Nanobody design against a group I intron-associated PD-(D/E)XK endonuclease from Bacillaceae

Target sequence: MNEAKKNSHMVGTVSELSVMLEYAKRGYTINLPTTPARYDFIAEKDGRSVKVQVKHGSTFNGERELLGFSKTPYNKRDVDVIAMFDSNDGTIYYIPTDHVEGMTSIRLRIEPYLYSVKSEKALIAEHYKKFIG

Starting nanobody, numbered sequentially rather than by an antibody scheme: QVQLVQSGGGLVQAGGSLRLSCAASVRLDSGTFMGWYRQAPGKQRELVADILSDGNARYADSGKGRFTISRDNAKNTVYLQMNRLKPEDTAVYYCHARNALRPDDTAWGQGTQVTVSS

Co-folded model of the target and the binder:
């Protein structure tokens, strides 16, 4: 694996561990699937479970948005929360899956924008900072 | 390195239309997206529109309602349909591809002049 691919894999691993740590710090038990799944982990506490999928990225040239991609449409039956990890500063955004139901990409806008740009489907990151358990 | 080849552009009367095309030399992964920037003389290069692999697009305010970006994934090509062109749209238009997870993994097309006469 070349240096660029190694760095990309490590960012993904850091993102997943960082999100799992936030759940663990709040008393959740972290459960990792041993077979392929639509979520990255299940967080369990007090008999309740949350299926979490982690996405990560960084802003490009100060454009101030994080992007999430999925080969299949997001579906709340498969995943409860999409946790988006900002590789620049470690901020985690928690998106309820029903806010992106049926979509195959997420644009998470982090203010301020570099350009005078509008996106019809963008989510505003400030609205997704609250932990979801 | 991705190579981007642009076509289209030229001289058009105000109110007219042009369609720009940009083809990528290799298949782009789902984290890669394409779009257009433009640069008028004496101005900084600015975003016009970009589009994700699933069609999720954003537009600069200056072209909203007049410009439509689309993508043909089978051809690795994006299109910019520009309608109701104004003299203010006169610029060199550059195709751009980038990867959301690898910010230094970018490519630019050669540029095409669009000139809108009044």
């Amino acid at each position: 694996m070349n240096e660029a691919k190694k760095n990309s894999h490590m960012v993904g691993t850091v993102s997943e561990l960082s999100v799992m740590l936030e759940y663990a710090k709040r008393g959740y038990t972290i459960n990792l699937p041993t077979t392929p799944a639509r979520y990255d982990f299940i967080a369990e506490k007090d008999g309740r479970s949350v299926k979490v999928q982690v996405k990560h990225g960084s802003t490009f040239n100060g454009e101030r948005e994080l992007l999430g991609f999925s080969k299949t449409p997001y579906n709340k039956r498969d995943v409860d929360v999409i946790a988006m990890f900002d590789s620049n500063d470690g901020t985690i955004y928690y998106i309820p899956t029903d806010h992106v139901e049926g979509m195959t990409s997420i644009r998470l806008r982090i203010e301020p924008y570099l350009y005078s740009v509008k996106s019809e489907k963008a989510l505003i990151a400030e609205h997704y900072k609250k932990f979801i358990g | 390195q991705v190579q981007l080849v642009q076509s289209g552009g030229g001289l058009v009367q105000a109110g007219g239309s042009l369609r720009l095309s940009c083809a990528a030399s290799v298949r782009l992964d789902s984290g890669t997206f394409m779009g257009w920037y433009r640069q008028a003389p004496g101005k900084q290069r600015e975003l016009v529109a970009d589009i994700l692999s699933d069609g999720n697009a954003r537009y600069a305010d200056s072209g909203k309602g007049r410009f439509t970006i689309s993508r043909d994934n089978a051809k690795n090509t994006v299109y910019l349909q520009m309608n109701r062109l104004k003299p203010e749209d006169t610029a060199v238009y550059y195709c751009h591809a980038r990867n959301a997870l690898r910010p230094d993994d970018t490519a630019w097309g050669q540029g095409t002049q669009v000139t809108v006469s009044s």

All structures and binding outcomes here are computed predictions, with no measured affinities behind them.

Trial 1. Phe33Leu/Asp54Phe edits the starting design, where Phe33 in CDR1 rests on target Leu67 and Asp54 in CDR2 hydrogen-bonds to target Thr104 and Ser105. Predicted affinity falls sharply. No reliable complex emerges. Phenylalanine cannot make aspartate's hydrogen bonds, a plausible cause, though either edit could contribute.

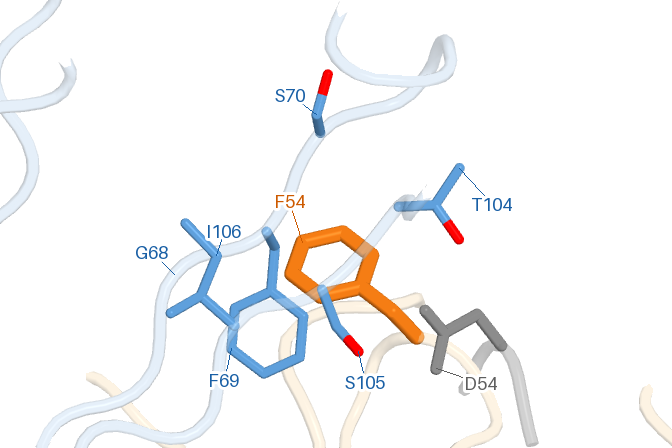
Asp54Phe overlaid on the starting pose near target Thr104 and Ser105, with the old side chain gray, the new one orange and target residues blue. Throughout, dashed lines are the polar contacts of just the one model drawn; only those that persist from model to model count as bonds in the text.

Trial 2. Next comes Tyr59Phe/Arg98Lys. Tyr59 in CDR2 makes a backbone-to-backbone hydrogen bond with target Lys118, while Arg98 in CDR3 lies against target Phe60 and forms a salt bridge with Glu63. Predicted binding is weaker. These interactions all survive, so the contacts do not explain the decline.

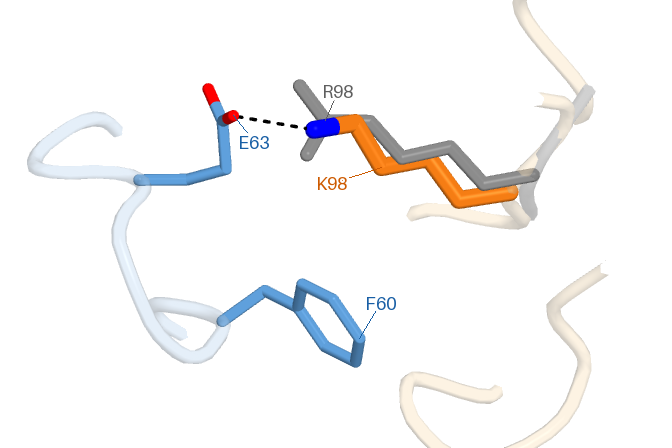
Arg98Lys beside target Phe60 and Glu63.

Trial 3. Ala57Gln/Arg98His changes that arginine again, along with a CDR2 alanine that grazes target Arg107 and Ser119. The pair is computed to be strongly unfavorable, leaving the pose uncertain. Shorter, mostly neutral histidine may reach target Glu63 poorly, and glutamine may crowd the interface.

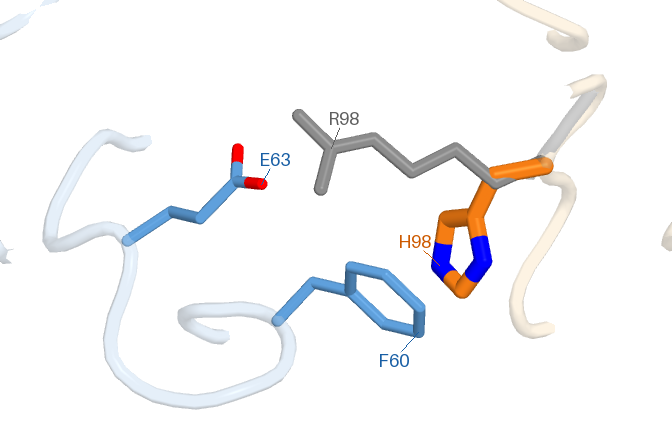
Arg98His overlaid on the starting pose near target Phe60 and Glu63.

Trial 4. Asp50Thr/Arg58Trp replaces two CDR2 charges. Asp50 pairs with target Arg107, and Arg58 with target Glu63 and Glu65, although each also sits near a like charge. Predicted affinity falls steeply, and no dependable pose is found. Removing salt bridges on both sides of this charged cluster is the likely cost.

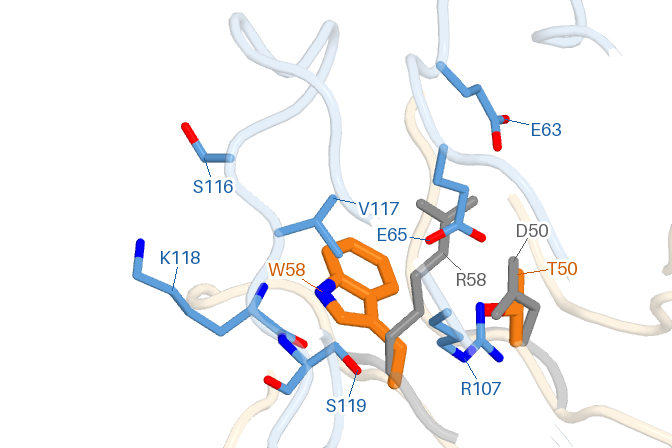
Asp50Thr/Arg58Trp overlaid on the starting pose near target Glu63, Glu65 and Arg107.

Trial 5. Ser30Ala/Phe33Leu alters CDR1, where Ser30 brushes target Phe69 and Phe33 leans on target Leu67. Predicted binding is stronger, and this becomes the current lead. Ala30 and Leu33 touch the target only lightly, while binder Arg98 loses its salt bridge and Pro103 its packing on target Phe60. The contacts offer no explanation for the gain. Leucine's acceptance here does point toward Asp54Phe as the problem in trial 1.

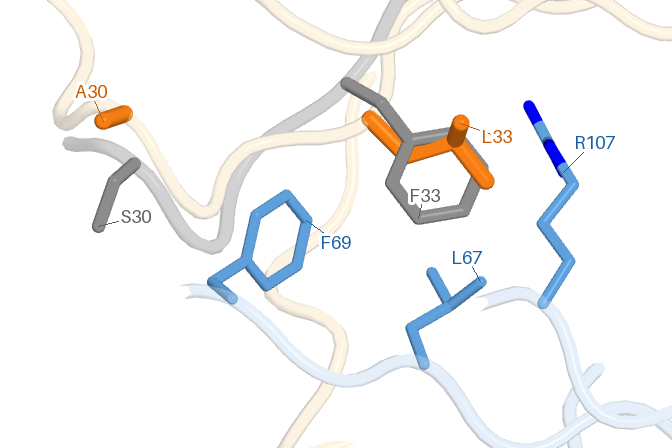
Ser30Ala/Phe33Leu beside target Leu67, Phe69 and Arg107.

Trial 6. Ala30Leu/Asp50Glu enlarges the residue skimming target Phe69 and the acid paired with target Arg107. Against the current lead, predicted affinity falls a long way. Leu30 now packs against target Phe69, Ser70 and Lys71, but Glu50 loses the salt bridge and approaches target Glu65. An extra methylene probably misplaces the charge.

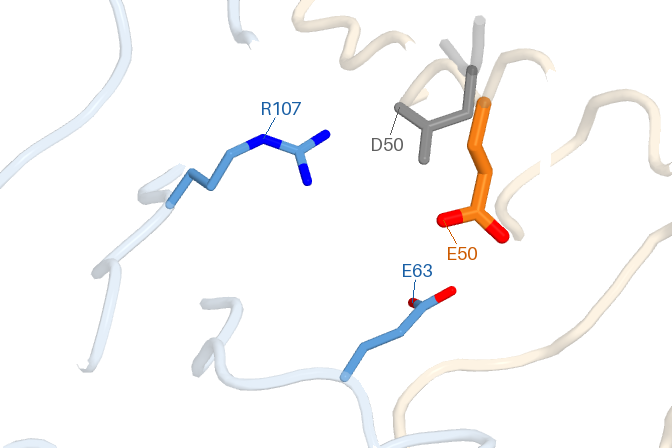
Asp50Glu beside target Glu63 and Arg107.

Trial 7. In Leu52Asp/Pro103Ala, the CDR2 leucine lies against target Phe69 and Arg107, and the CDR3 proline just reaches target Ser58. Predicted binding is much weaker. The pose shifts: Asp52 hydrogen-bonds to target Ser105, and binder Asn56 loses hydrogen bonds to Ser105 and Arg107. New contacts around target Thr104 apparently cannot make up for this and the lost hydrophobic packing.

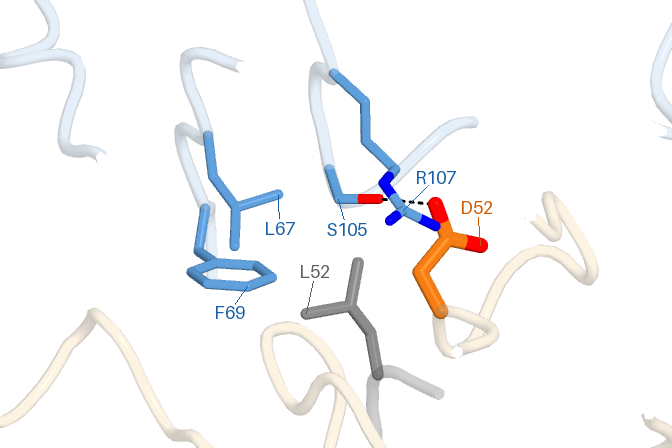
Leu52Asp among target Leu67, Phe69, Ser105 and Arg107.

Trial 8. Leu52Ser/Arg102Lys changes the same leucine and a CDR3 arginine that contacts target Ser8. The result is computed to be unfavorable. Ser52 hydrogen-bonds to target Ser105, Lys102 makes no lasting contact, and binder Asn56 loses a hydrogen bond to target Arg107. Again, a polar contact seems a poor exchange for leucine's nonpolar surface.

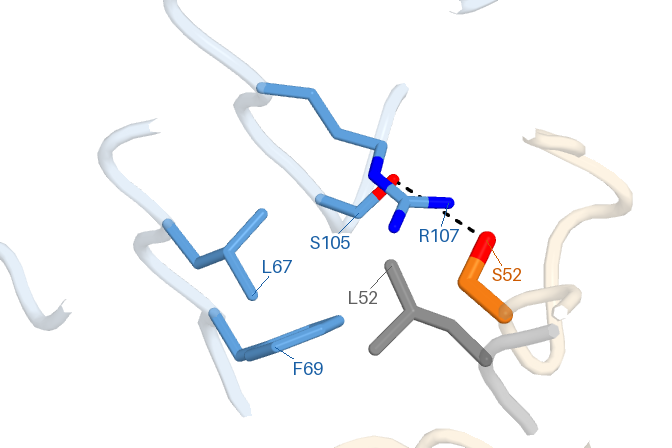
Leu52Ser among target Leu67, Phe69, Ser105 and Arg107.

Trial 9. Ile51Leu/Pro103Thr edits two residues with marginal contacts, to target Arg107 and Ser58 respectively. Predicted affinity falls heavily, with no trustworthy pose. Such light contacts do not account for this; isoleucine's branching or proline's rigid backbone may help shape the loops.

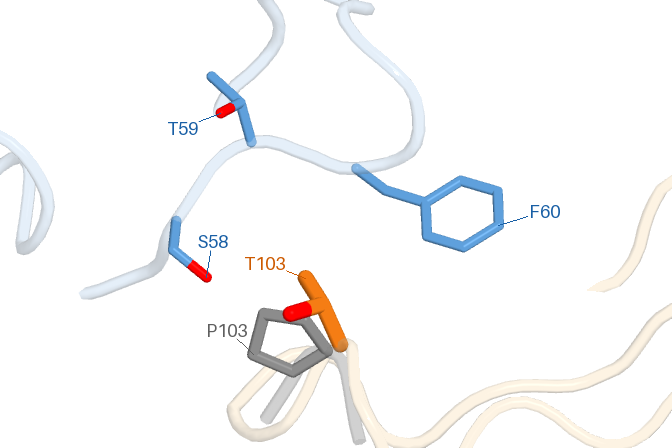
Pro103Thr overlaid on the current lead's pose near target Ser58 and Phe60.

Trial 10. Asp54Leu/Tyr59Ala replaces the hydrogen-bond partner of target Thr104 and Ser105 and trims the residue whose backbone meets target Lys118. Predicted binding is far weaker, and the complex cannot be placed reliably. Alanine could still make the backbone bond, so the missing carboxylate is the more obvious suspect, though the lost ring may also matter.

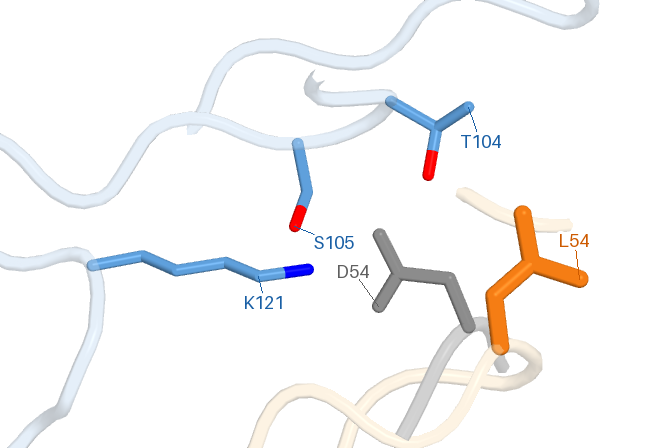
Asp54Leu overlaid on the current lead's pose near target Thr104 and Ser105.

Trial 11. Leu52Glu/Leu101Asn makes two leucines polar: one against target Phe69 and Arg107, the other, in CDR3, against target His56. This is computed to be highly unfavorable. No convincing pose remains. Despite the nearby positive Arg107, position 52 appears to prefer hydrophobic packing to an acid, although Asn101 may share responsibility.

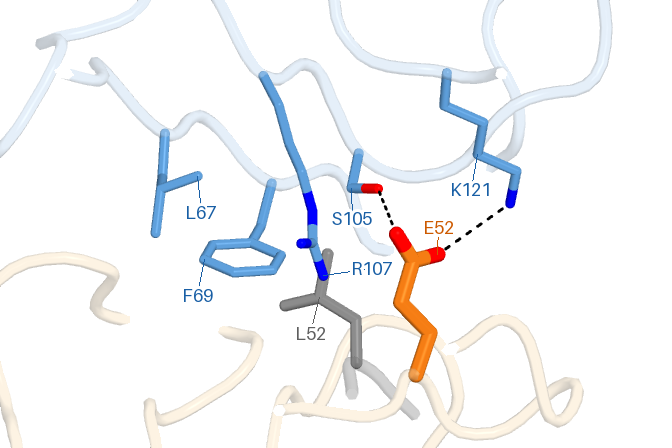
Leu52Glu among target Leu67, Phe69 and Arg107.

Trial 12. Arg98Gly/Thr106Phe changes two CDR3 neighbors of target Phe60, which Arg98 packs against and Thr106 merely grazes. Predicted affinity falls. Phe106 and binder Leu33 now contact that ring, while Gly98 scarcely reaches it. Aromatic packing perhaps cannot replace a long, positive side chain beside the target's glutamates.

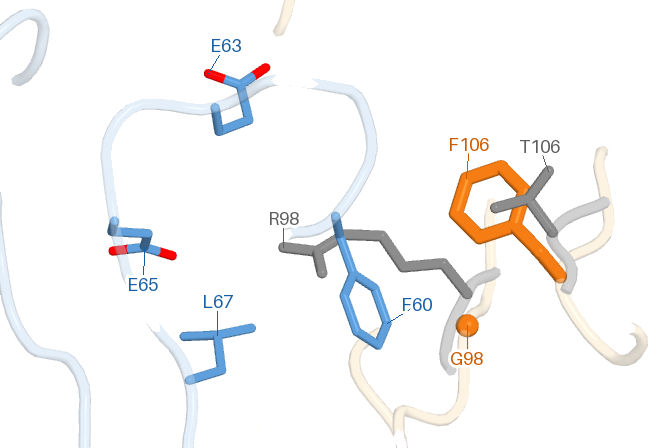
Arg98Gly/Thr106Phe near target Phe60, Glu63 and Glu65.

Trial 13. Asn56Arg/Tyr59Trp enlarges two CDR2 residues. Asn56 hydrogen-bonds to target Ser105 and Arg107 and touches Lys121; Tyr59 holds the backbone of target Lys118. Predicted binding is much weaker, with the pose unresolved. Arginine would bring positive charge beside Arg107 and Lys121, a likely penalty, and tryptophan's bulk could add to it.

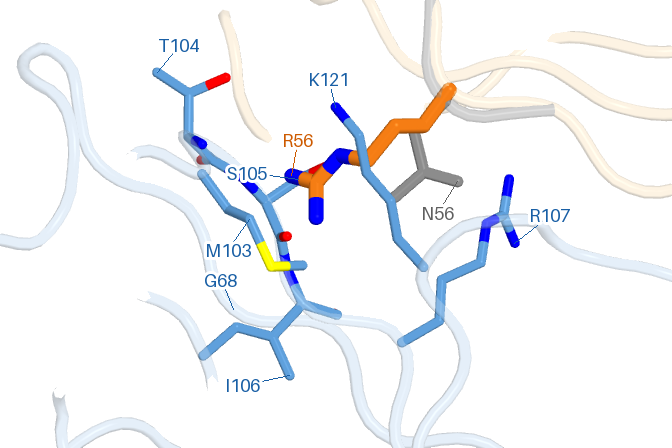
Asn56Arg overlaid on the current lead's pose near target Ser105, Arg107 and Lys121.

Trial 14. Asp50Glu/Asp54Tyr swaps the aspartates that engage target Arg107 and the Thr104–Ser105 segment. Predicted affinity falls drastically. No credible complex results. As earlier trials suggest, both sites probably suit a short carboxylate, whose reach neither glutamate nor tyrosine matches.

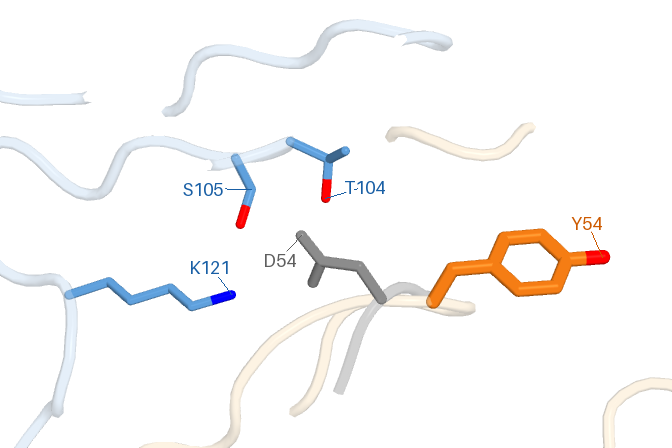
Asp54Tyr overlaid on the current lead's pose near target Thr104 and Ser105.

Trial 15. Leu33Val/Tyr59Gln changes a leucine lightly touching target Leu67 and Arg107, and the tyrosine backbone-bonded to target Lys118. Predicted affinity rises, and both edits join the current lead. Val33 still brushes Leu67, and Gln59 keeps the backbone bond. Elsewhere, binder Arg98 gains a salt bridge to target Glu65, and Pro103 returns to target Phe60. CDR3 may be settling better, but neither edit can be credited alone.

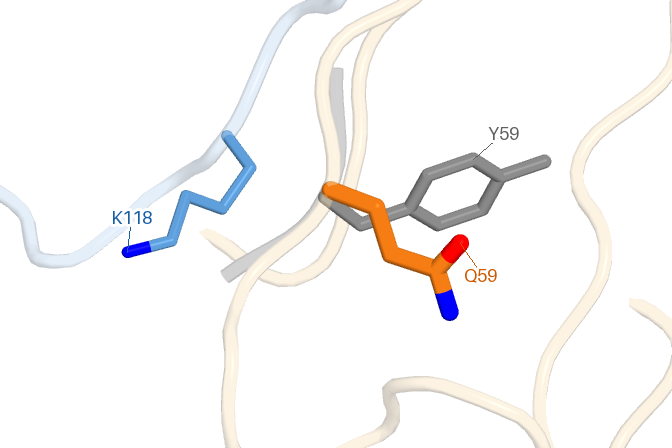
Tyr59Gln beside target Lys118.

The best design overall comes from trial 15 and carries Ser30Ala/Phe33Val/Tyr59Gln. Its predicted binding is much stronger than the starting design's, and its interface is modelled with confidence.

Final sequence: QVQLVQSGGGLVQAGGSLRLSCAASVRLDAGTVMGWYRQAPGKQRELVADILSDGNARQADSGKGRFTISRDNAKNTVYLQMNRLKPEDTAVYYCHARNALRPDDTAWGQGTQVTVSS

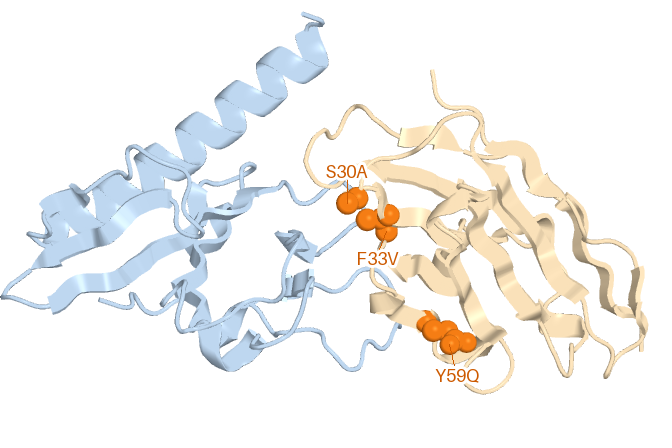
The final complex, with the target pale blue, the binder pale orange and side chains that differ from the start as orange spheres.

Because edits came in pairs, preferences at single positions are inferences. The predictions favor keeping the CDR2 core: Asp50 opposite target Arg107, Arg58 opposite Glu63 and Glu65, hydrophobic Leu52 against Leu67 and Phe69, and short, polar Asp54 and Asn56 bonding to Thr104, Ser105 and Arg107. In CDR3, they favor Arg98 between target Phe60 and the glutamates, with nonpolar Leu101 on target His56 and Pro103 on Phe60.

The predicted gains come with small nonpolar side chains at binder positions 30 and 33 and glutamine at 59, which binds through its backbone. The predictions argue against a longer acid at 50, polar residues at 52, bulky ones at 54, added positive charge at 56 and replacing either Arg58 or Arg98.